# A helical minibinder against a Chloroflexota nitroreductase

The target was a nitroreductase from an unclassified member of the Chloroflexota, and the sequence used may be a single domain of the protein.

Target sequence: MATTRWWTAYHRRWYRVAPALASRGAWGPVVLITTVGRRTGEPRSAPVFGWPEGEAVVVVASNAGHDRAPAWYLNLRANPDVEVNLSGRVRRLRARDATSEERERLWPKLVRLYPGYEVYRTTTARPIPVVLLEPPAIVGR

The site was rich in aromatic side chains. One helical stretch supplied Trp6, Trp7, Tyr10 and Trp14, and another supplied Val119, Tyr120 and Thr123. Strands contributed Arg44, Pro47 and Phe49, while loops added Trp27, Asn63, Ala64, His66, Arg68 and Tyr114.

The binder was a 66-residue chain with three helices.

Starting binder sequence: DREAEREEILYFALKIIREGREGDDVPEDVYNLAVLAVDIVLGVPGISPEEKQAAYDRALARVNAQ

Structure prediction before any mutation:
């Protein structure tokens, strides 16, 4: 279709400037989250900020302030078994949405780490999920 | 590292995110990198929260004017 090529020029522009921005070093740790595609069953990977919280990793389904949730969030809602790769270290984790109480505690901390979350929150009417990726529960060990 | 280049990245990334609605031909990896690009640009140190908000709002306004 005619629309498949418009993003190529925009995508190339990003790659021209991304290295200079990457050298600034103030971002959160980028992890690769792998979820099970809710329609295909195939693994799907996305690079996102992942914030350590105890033994968990916290991810925020902000989708850069867009009114639609990111696909990886919808996937983990259907199948909460995920993998997180940080610098080659792969962890198998189980996803759950933060409770209201947990979100209230975590949100100010997340905004201090990355103020952009507040930009996104004020841009969309969609509540932005805070997701805890936790070691799976060990039952009957 | 110029302000104009950052805002242009925001514009293109937000446009990709909007155009990546269901049924569009934007590949998933291109979409995911666009989302990450917004995160990276708004994470650049030395830019006040007010300036980040303003840059985001200007870029989004350009996308919506399409």
């Amino acid at each position: 279709m005619a629309t498949t090529r418009w993003w190529t020029a925009y995508h190339r522009r990003w790659y021209r400037v991304a290295p200079a921005l990457a050298s600034r070093g103030a971002w959160g740790p980028v992890v690769l989250i792998t979820t099970v595609g809710r329609r295909t069953g195939e693994p799907r990977s996305a690079p996102v900020f992942g914030w350590p919280e105890g033994e968990a990793v916290v991810v925020v389904a902000s989708n850069a302030g867009h009114d639609r949730a990111p696909a990886w969030y919808l996937n983990l809602r259907a199948n909460p078994d995920v993998e997180v790769n940080l610098s080659g270290r792969v962890r198998r984790l189980r996803a759950r949405d933060a409770t209201s109480e947990e979100r209230e505690r975590l949100w100010p901390k997340l905004v201090r780490l990355y103020p952009g979350y507040e930009v996104y929150r004020t841009t969309t009417a969609r509540p932005i999920p805070v997701v805890l990726l936790e070691p799976p529960a060990i039952v009957g060990r | 590292d110029r302000e104009a280049e950052r805002e242009e990245i925001l514009y293109f990334a937000l446009k990709i995110i909007r155009e990546g609605r269901e049924g569009d031909d934007v590949p998933e990896d291109v979409y995911n990198l666009a989302v990450l690009a917004v995160d990276i640009v708004l994470g650049v140190p030395g830019i006040s929260p007010e300036e980040k908000q303003a840059a985001y709002d200007r870029a989004l306004a350009r996308v919506n004017a399409q």

Its helix 1 lay along the target's tryptophan-rich helix, helix 2 crossed the strands to reach target Tyr114 and Tyr120, and helix 3 met target Val119 and its neighbours. Every structure and binding outcome here came from prediction, and nothing was measured. A script chose the swaps, all in the binder, and each design was built on the running best and compared with it.

## The ends of helix 2 and the neighbouring helix 1

Design 1 changed proline 27 to valine in the loop leading into helix 2, where the proline had rested against target Trp7. Predicted affinity fell. The valine found no lasting partner and the binder moved on the target. Binder Asp25 gained a salt bridge to target Arg44, but helix 1 lost its contacts with target Trp14, Val17 and Leu21. Proline restricts the backbone and stacks well on aromatic rings, and valine probably replaced neither function.

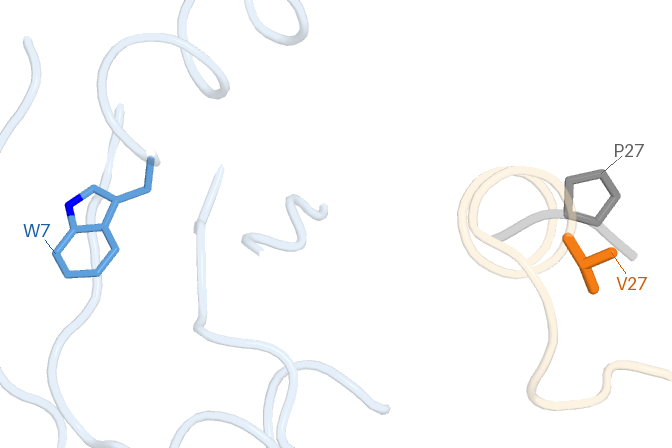
Proline 27 to valine beside target Trp7, with the old side chain in gray, the new one in orange and target residues in blue. The close-ups each come from a single predicted structure, whose polar contacts are dashed; the text goes by what most predictions agree on, which may be fewer bonds.

Design 2 swapped glycine 43 to alanine at the far end of helix 2. The glycine had only grazed target Ala26, Trp27 and Tyr114. This design was predicted to bind better and became the running best. The new methyl group sat against target Phe49 and Tyr114, although binder Pro45 lost touch with target Ala26. Alanine likely filled a small gap between the rings, and its greater preference for helices may also have helped.

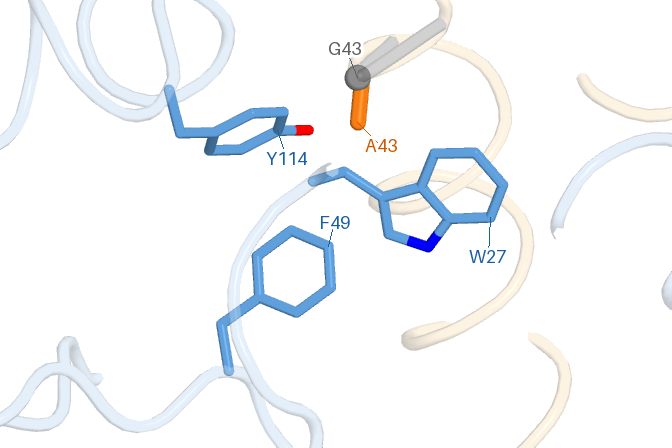
Glycine 43 to alanine, with target Trp27, Phe49 and Tyr114.

Design 3 changed proline 27 to arginine, replacing the ring that lay against target Trp7. Computed binding went down sharply. Like valine, arginine made no steady contact, and the binder settled differently, with its Ile9 leaving target Trp14 and its Phe12 leaving target Tyr10. Two very different replacements had the same kind of effect, which suggested that the proline helped hold helix 1 in place.

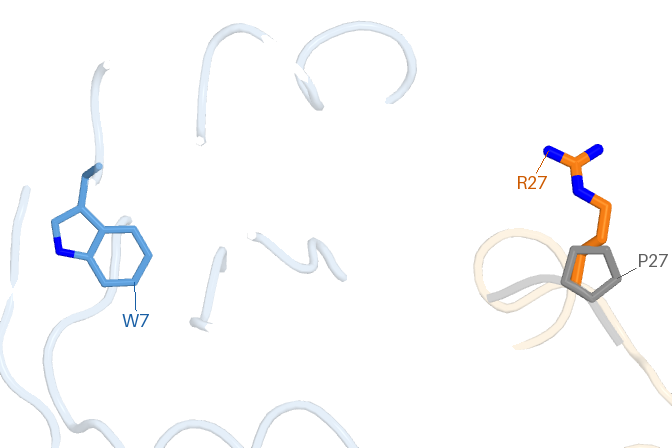
Proline 27 to arginine, with target Trp7.

Design 4 combined phenylalanine 12 to arginine in helix 1 with glutamate 28 to leucine in helix 2. The phenylalanine had leaned on target Tyr10, and the glutamate had formed a salt bridge with target Arg44. The prediction scored far below the running best. Neither new side chain engaged the target, and the repositioned binder also lost contacts with target Trp6 and Trp14. Giving up an aromatic contact and a charge pair together was a plausible cause, but their shares could not be separated.

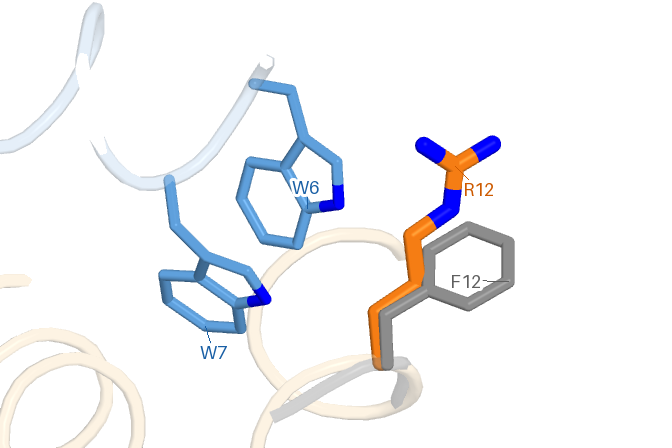
Phenylalanine 12 to arginine, with target Trp6 and Trp7 and the old binder laid onto the new pose.

## Helix 2 at the aromatic patch

Design 5 swapped aspartate 39 to asparagine. The aspartate had touched target Phe49 and made a backbone hydrogen bond with target Tyr114 and a hydrogen bond with target Tyr120. Predicted affinity fell. Asparagine kept all of these interactions and added some packing against Tyr120, so the contacts did not explain the loss. The negative charge may have mattered, since a carboxylate generally accepts stronger hydrogen bonds than an amide.

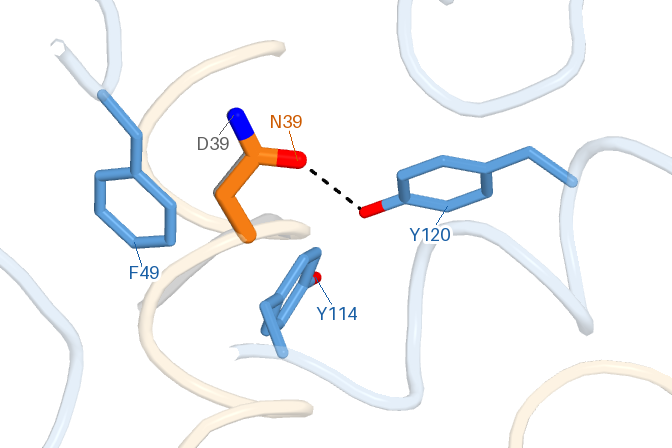
Aspartate 39 to asparagine, with target Phe49, Tyr114 and Tyr120.

Design 6 paired aspartate 39 to glutamate with glutamine 53 to asparagine. The aspartate had sat among target Phe49, Tyr114 and Tyr120, while the glutamine, in helix 3, had touched target Val119. The pair was predicted to bind far worse. The binder could not be placed with confidence, so there were no new contacts to read. Glutamate kept the charge but may have been too long for the space, although shortening residue 53 could also have contributed.

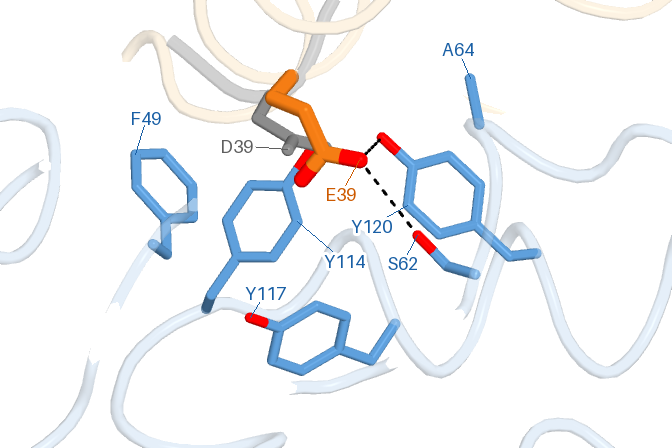
Aspartate 39 to glutamate, with nearby target residues including Phe49, Tyr114 and Tyr120.

Design 7 changed isoleucine 40 to valine, where the isoleucine had nestled against target Leu21, Trp27 and Phe49. Computed binding stayed about level, and the running best was kept. Valine held those partners and also touched target Trp14 and Ala26. This greasy patch apparently accepted a slightly smaller branched side chain, though the longer list of neighbours brought no predicted gain.

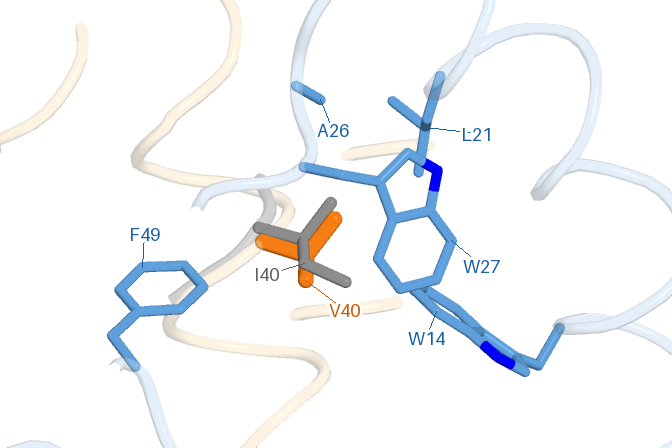
Isoleucine 40 to valine, with target Trp14, Leu21, Ala26, Trp27 and Phe49.

## The His66 loop and the central strands

Design 8 made two conservative swaps in helix 1, isoleucine 17 to valine and arginine 18 to lysine. The isoleucine had pressed against target His66, which the arginine only brushed. Predicted affinity hardly moved. Valine still met His66 and lysine remained at its fringe, so the pair seemed to preserve the chemistry that this loop had faced before.

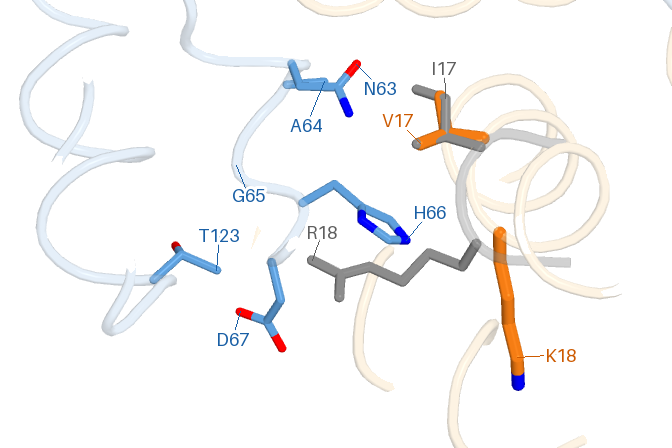
Isoleucine 17 to valine and arginine 18 to lysine, by the target loop containing Asn63, Ala64 and His66.

Design 9 changed leucine 33 to tyrosine and leucine 36 to glutamate in the middle of helix 2. Binder Leu33 had touched target Tyr15, and binder Leu36 had covered target Val30 and Pro47. Computed binding dropped steeply. The prediction gave no reliable arrangement of the two chains. Burying a charge against nonpolar strand residues would be costly, and the larger tyrosine might have crowded the interface, but neither swap was tested alone.

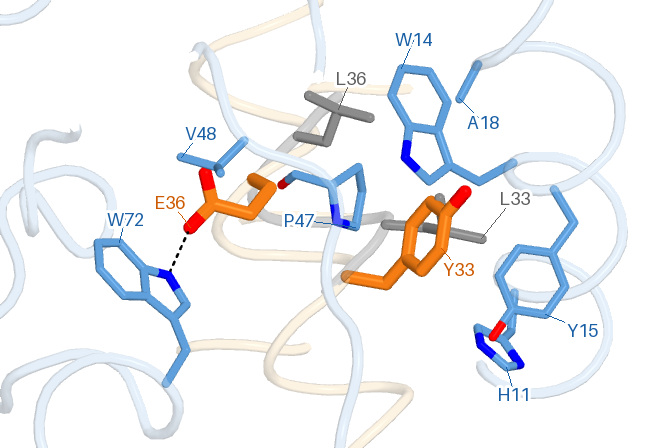
Leucine 33 to tyrosine and leucine 36 to glutamate, with target residues including His11, Trp14, Tyr15 and Pro47.

## Along helix 1

Design 10 combined isoleucine 9 to methionine with arginine 21 to lysine. The isoleucine had lain against target Trp14 and Val17, and the arginine had sat close to the like charge of target Arg68. The prediction scored about even with the running best. Methionine kept the same hydrophobic partners and lysine lay alongside Arg68, while binder Arg6 came near target Arg24. Each swap preserved the character of its position, which probably explained the flat result.

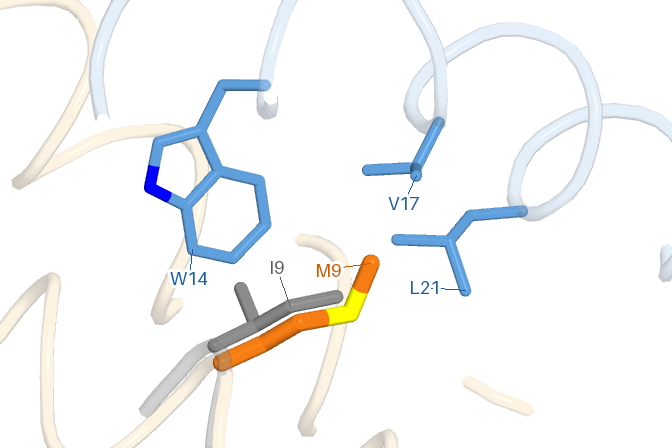
Isoleucine 9 to methionine, with target Trp14, Val17 and Leu21.

Design 11 swapped phenylalanine 12 to asparagine, removing the ring that had met target Tyr10. It was predicted to bind about as well as the running best. The binder took up a different position, in which the asparagine hydrogen-bonded to target Arg13 and touched target Arg16. Helix 1 gave up contacts with target Trp6 and Trp14 but found others with target Val17 and Ala20. The new interactions may have offset those lost, so an aromatic ring was evidently not required here.

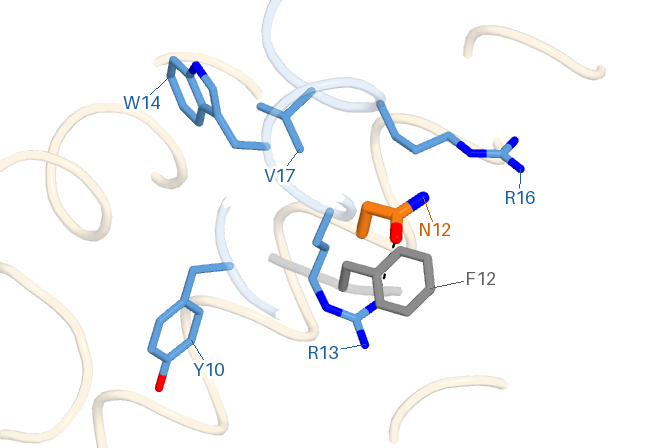
Phenylalanine 12 to asparagine, with target Tyr10, Arg13, Trp14, Arg16 and Val17.

Design 12 changed phenylalanine 12 to tyrosine, at the same contact with target Tyr10. Computed binding was essentially unchanged. The new ring met Tyr10 as the old one had, and the added hydroxyl seemed neither to obstruct it nor to find a useful partner.

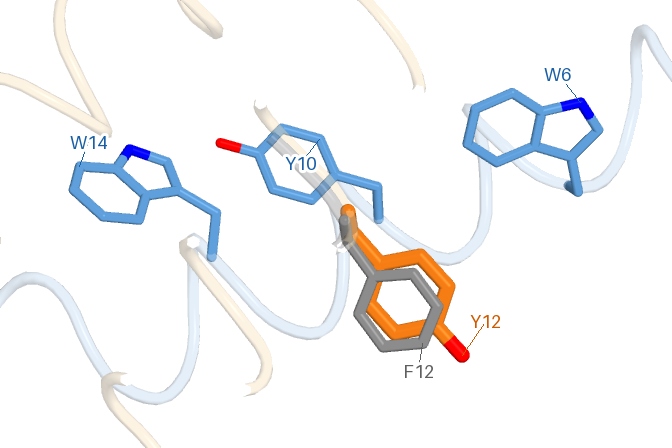
Phenylalanine 12 to tyrosine, with target Trp6, Tyr10 and Trp14.

Design 13 swapped arginine 21 to glutamate, reversing the charge that had stood next to target Arg68. Predicted affinity held steady. The glutamate touched target His66 and Arg68 without forming a salt bridge, and binder Glu19 gained a hydrogen bond to target Trp6. Removing the like-charge pairing was not enough, perhaps because water screened the charges at this edge of the site.

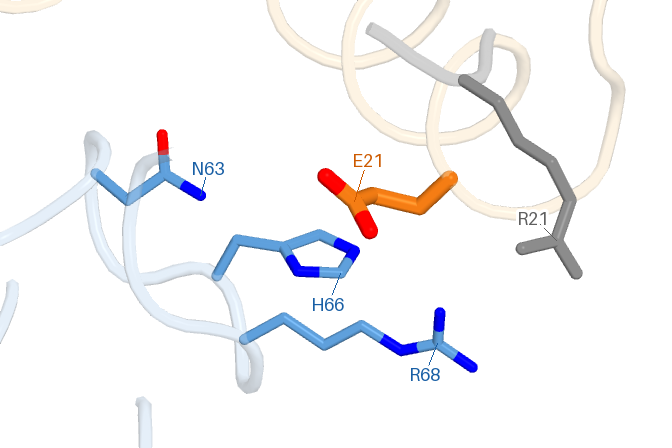
Arginine 21 to glutamate, with target Asn63, His66 and Arg68.

## The His66 loop and the aromatic patch

Design 14 paired arginine 18 to histidine with isoleucine 40 to leucine. The arginine had skimmed target His66, and the isoleucine had contacted target Leu21, Trp27 and Phe49. The prediction scored neither clearly above nor below the running best. Histidine made fuller contact with His66, while leucine kept Trp27 and Phe49 but lost Leu21. Small effects could have cancelled, though the earlier swaps also suggested that both positions were tolerant.

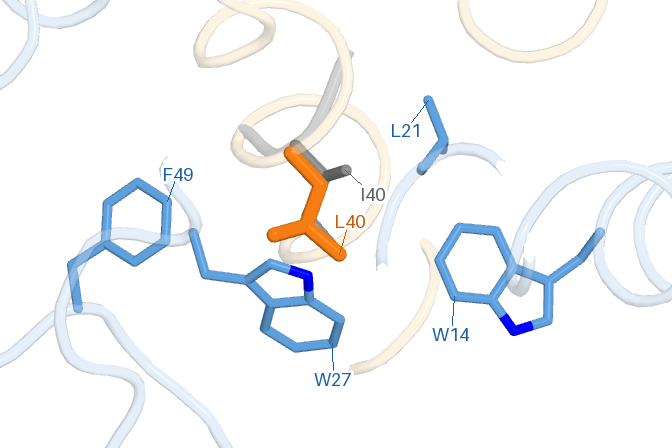
Isoleucine 40 to leucine, with target Trp14, Leu21, Trp27 and Phe49.

Design 15 changed leucine 14 to histidine and arginine 21 to aspartate, both in helix 1. The leucine had scarcely reached target Ala64, and the arginine had faced the positive charge of target Arg68. Predicted affinity rose, and this design became the running best, retaining Ala43. The histidine lay against target His66 and hydrogen-bonded to it, while the aspartate touched Arg68 and made a backbone hydrogen bond with it. These polar links probably secured helix 1 to the loop. Neither swap could be credited alone, and the flat result with glutamate argued against charge reversal as the whole explanation.

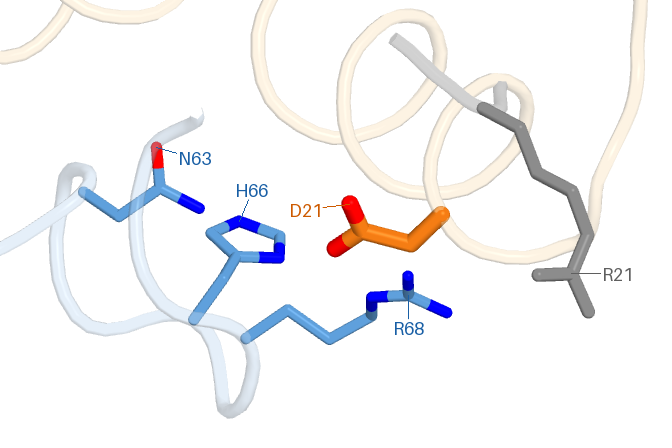
Arginine 21 to aspartate, with target Asn63, His66 and Arg68 and the old binder laid onto the new pose.

Design 16 combined aspartate 39 to methionine with valine 44 to tryptophan. The aspartate had touched target Phe49 and hydrogen-bonded with target Tyr114 and Tyr120, and the valine, in the loop after helix 2, had made glancing contact with target Trp27. Computed binding went down by a wide margin. Methionine met target Val48 and Phe49 but made no hydrogen bonds, and the tryptophan lay against Trp27. The binder was displaced, losing among other contacts those of its Ile16 with target Trp7 and its Val35 with target Asn63. Loss of the polar anchor would fit the other results at position 39, but the bulky tryptophan may have shared responsibility.

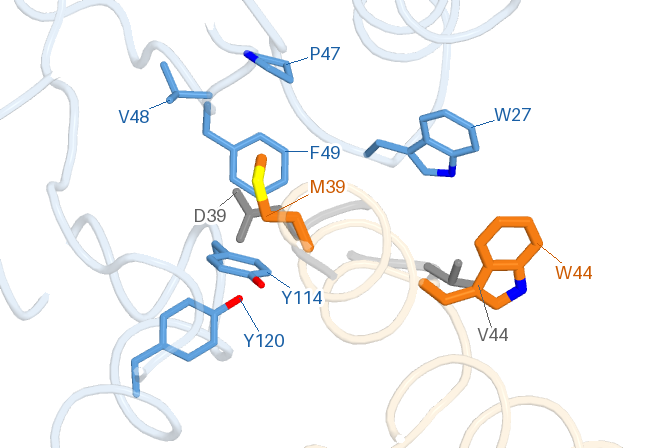
Aspartate 39 to methionine and valine 44 to tryptophan, with target residues including Trp27, Phe49, Tyr114 and Tyr120.

Design 17 swapped leucine 36 to phenylalanine and asparagine 64 to arginine. The leucine had covered target Val30, Pro47 and Phe49, whereas the asparagine, in helix 3, had no regular partner on the target. Predicted affinity stayed much the same, and the swaps were not kept. Phenylalanine retained the leucine's partners and reached target Trp14 and Val48, while the arginine just grazed target Thr123. The strands appeared to have room for a larger hydrophobic group without rewarding it.

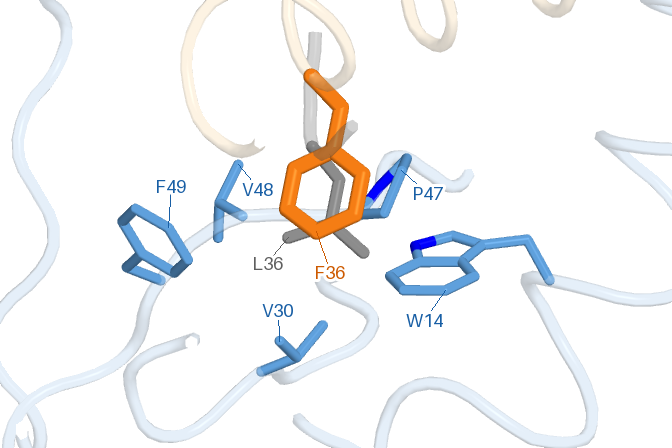
Leucine 36 to phenylalanine, with target Trp14, Val30, Pro47, Val48 and Phe49.

## The whole interface

The best overall was design 15, which carried glycine 43 to alanine, leucine 14 to histidine and arginine 21 to aspartate. It was predicted to bind far better than the starting design, and its interface was modelled with confidence.

Final binder sequence: DREAEREEILYFAHKIIREGDEGDDVPEDVYNLAVLAVDIVLAVPGISPEEKQAAYDRALARVNAQ

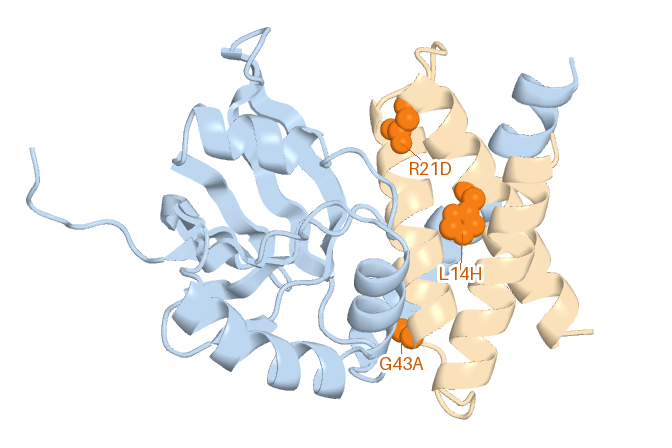
The final complex, with the target in pale blue, the binder in pale orange and the side chains that differ from the start as orange spheres.

The predictions favored an interface built around helix 2. Binder position 39 did best as aspartate, hydrogen-bonded with target Tyr114 and Tyr120, and position 43 as a small alanine against target Trp27, Phe49 and Tyr114. Hydrophobic side chains suited binder positions 36 and 40, with some freedom in size. Proline was preferred at position 27, against target Trp7. Binder Tyr31, Val38, Leu42 and Tyr56 also carried the modelled interface, through hydrogen bonds to target Asn63 and Ala64 and packing around target Tyr120, but they were never varied.

On helix 1, the predictions favored His14 and Asp21 together, making polar contacts with target His66 and Arg68. Binder positions 9, 17 and 18 tolerated the replacements tried, and position 12 accepted tyrosine or asparagine.

The clearest changes to avoid were replacing binder Pro27 or Asp39. Paired swaps also warned, less directly, against a charge at position 36 and against combining arginine at position 12 with loss of the salt bridge from binder Glu28 to target Arg44. Extra hydrophobic bulk brought no predicted benefit, and the gains came from filling a small gap and adding hydrogen bonds while keeping the existing anchors.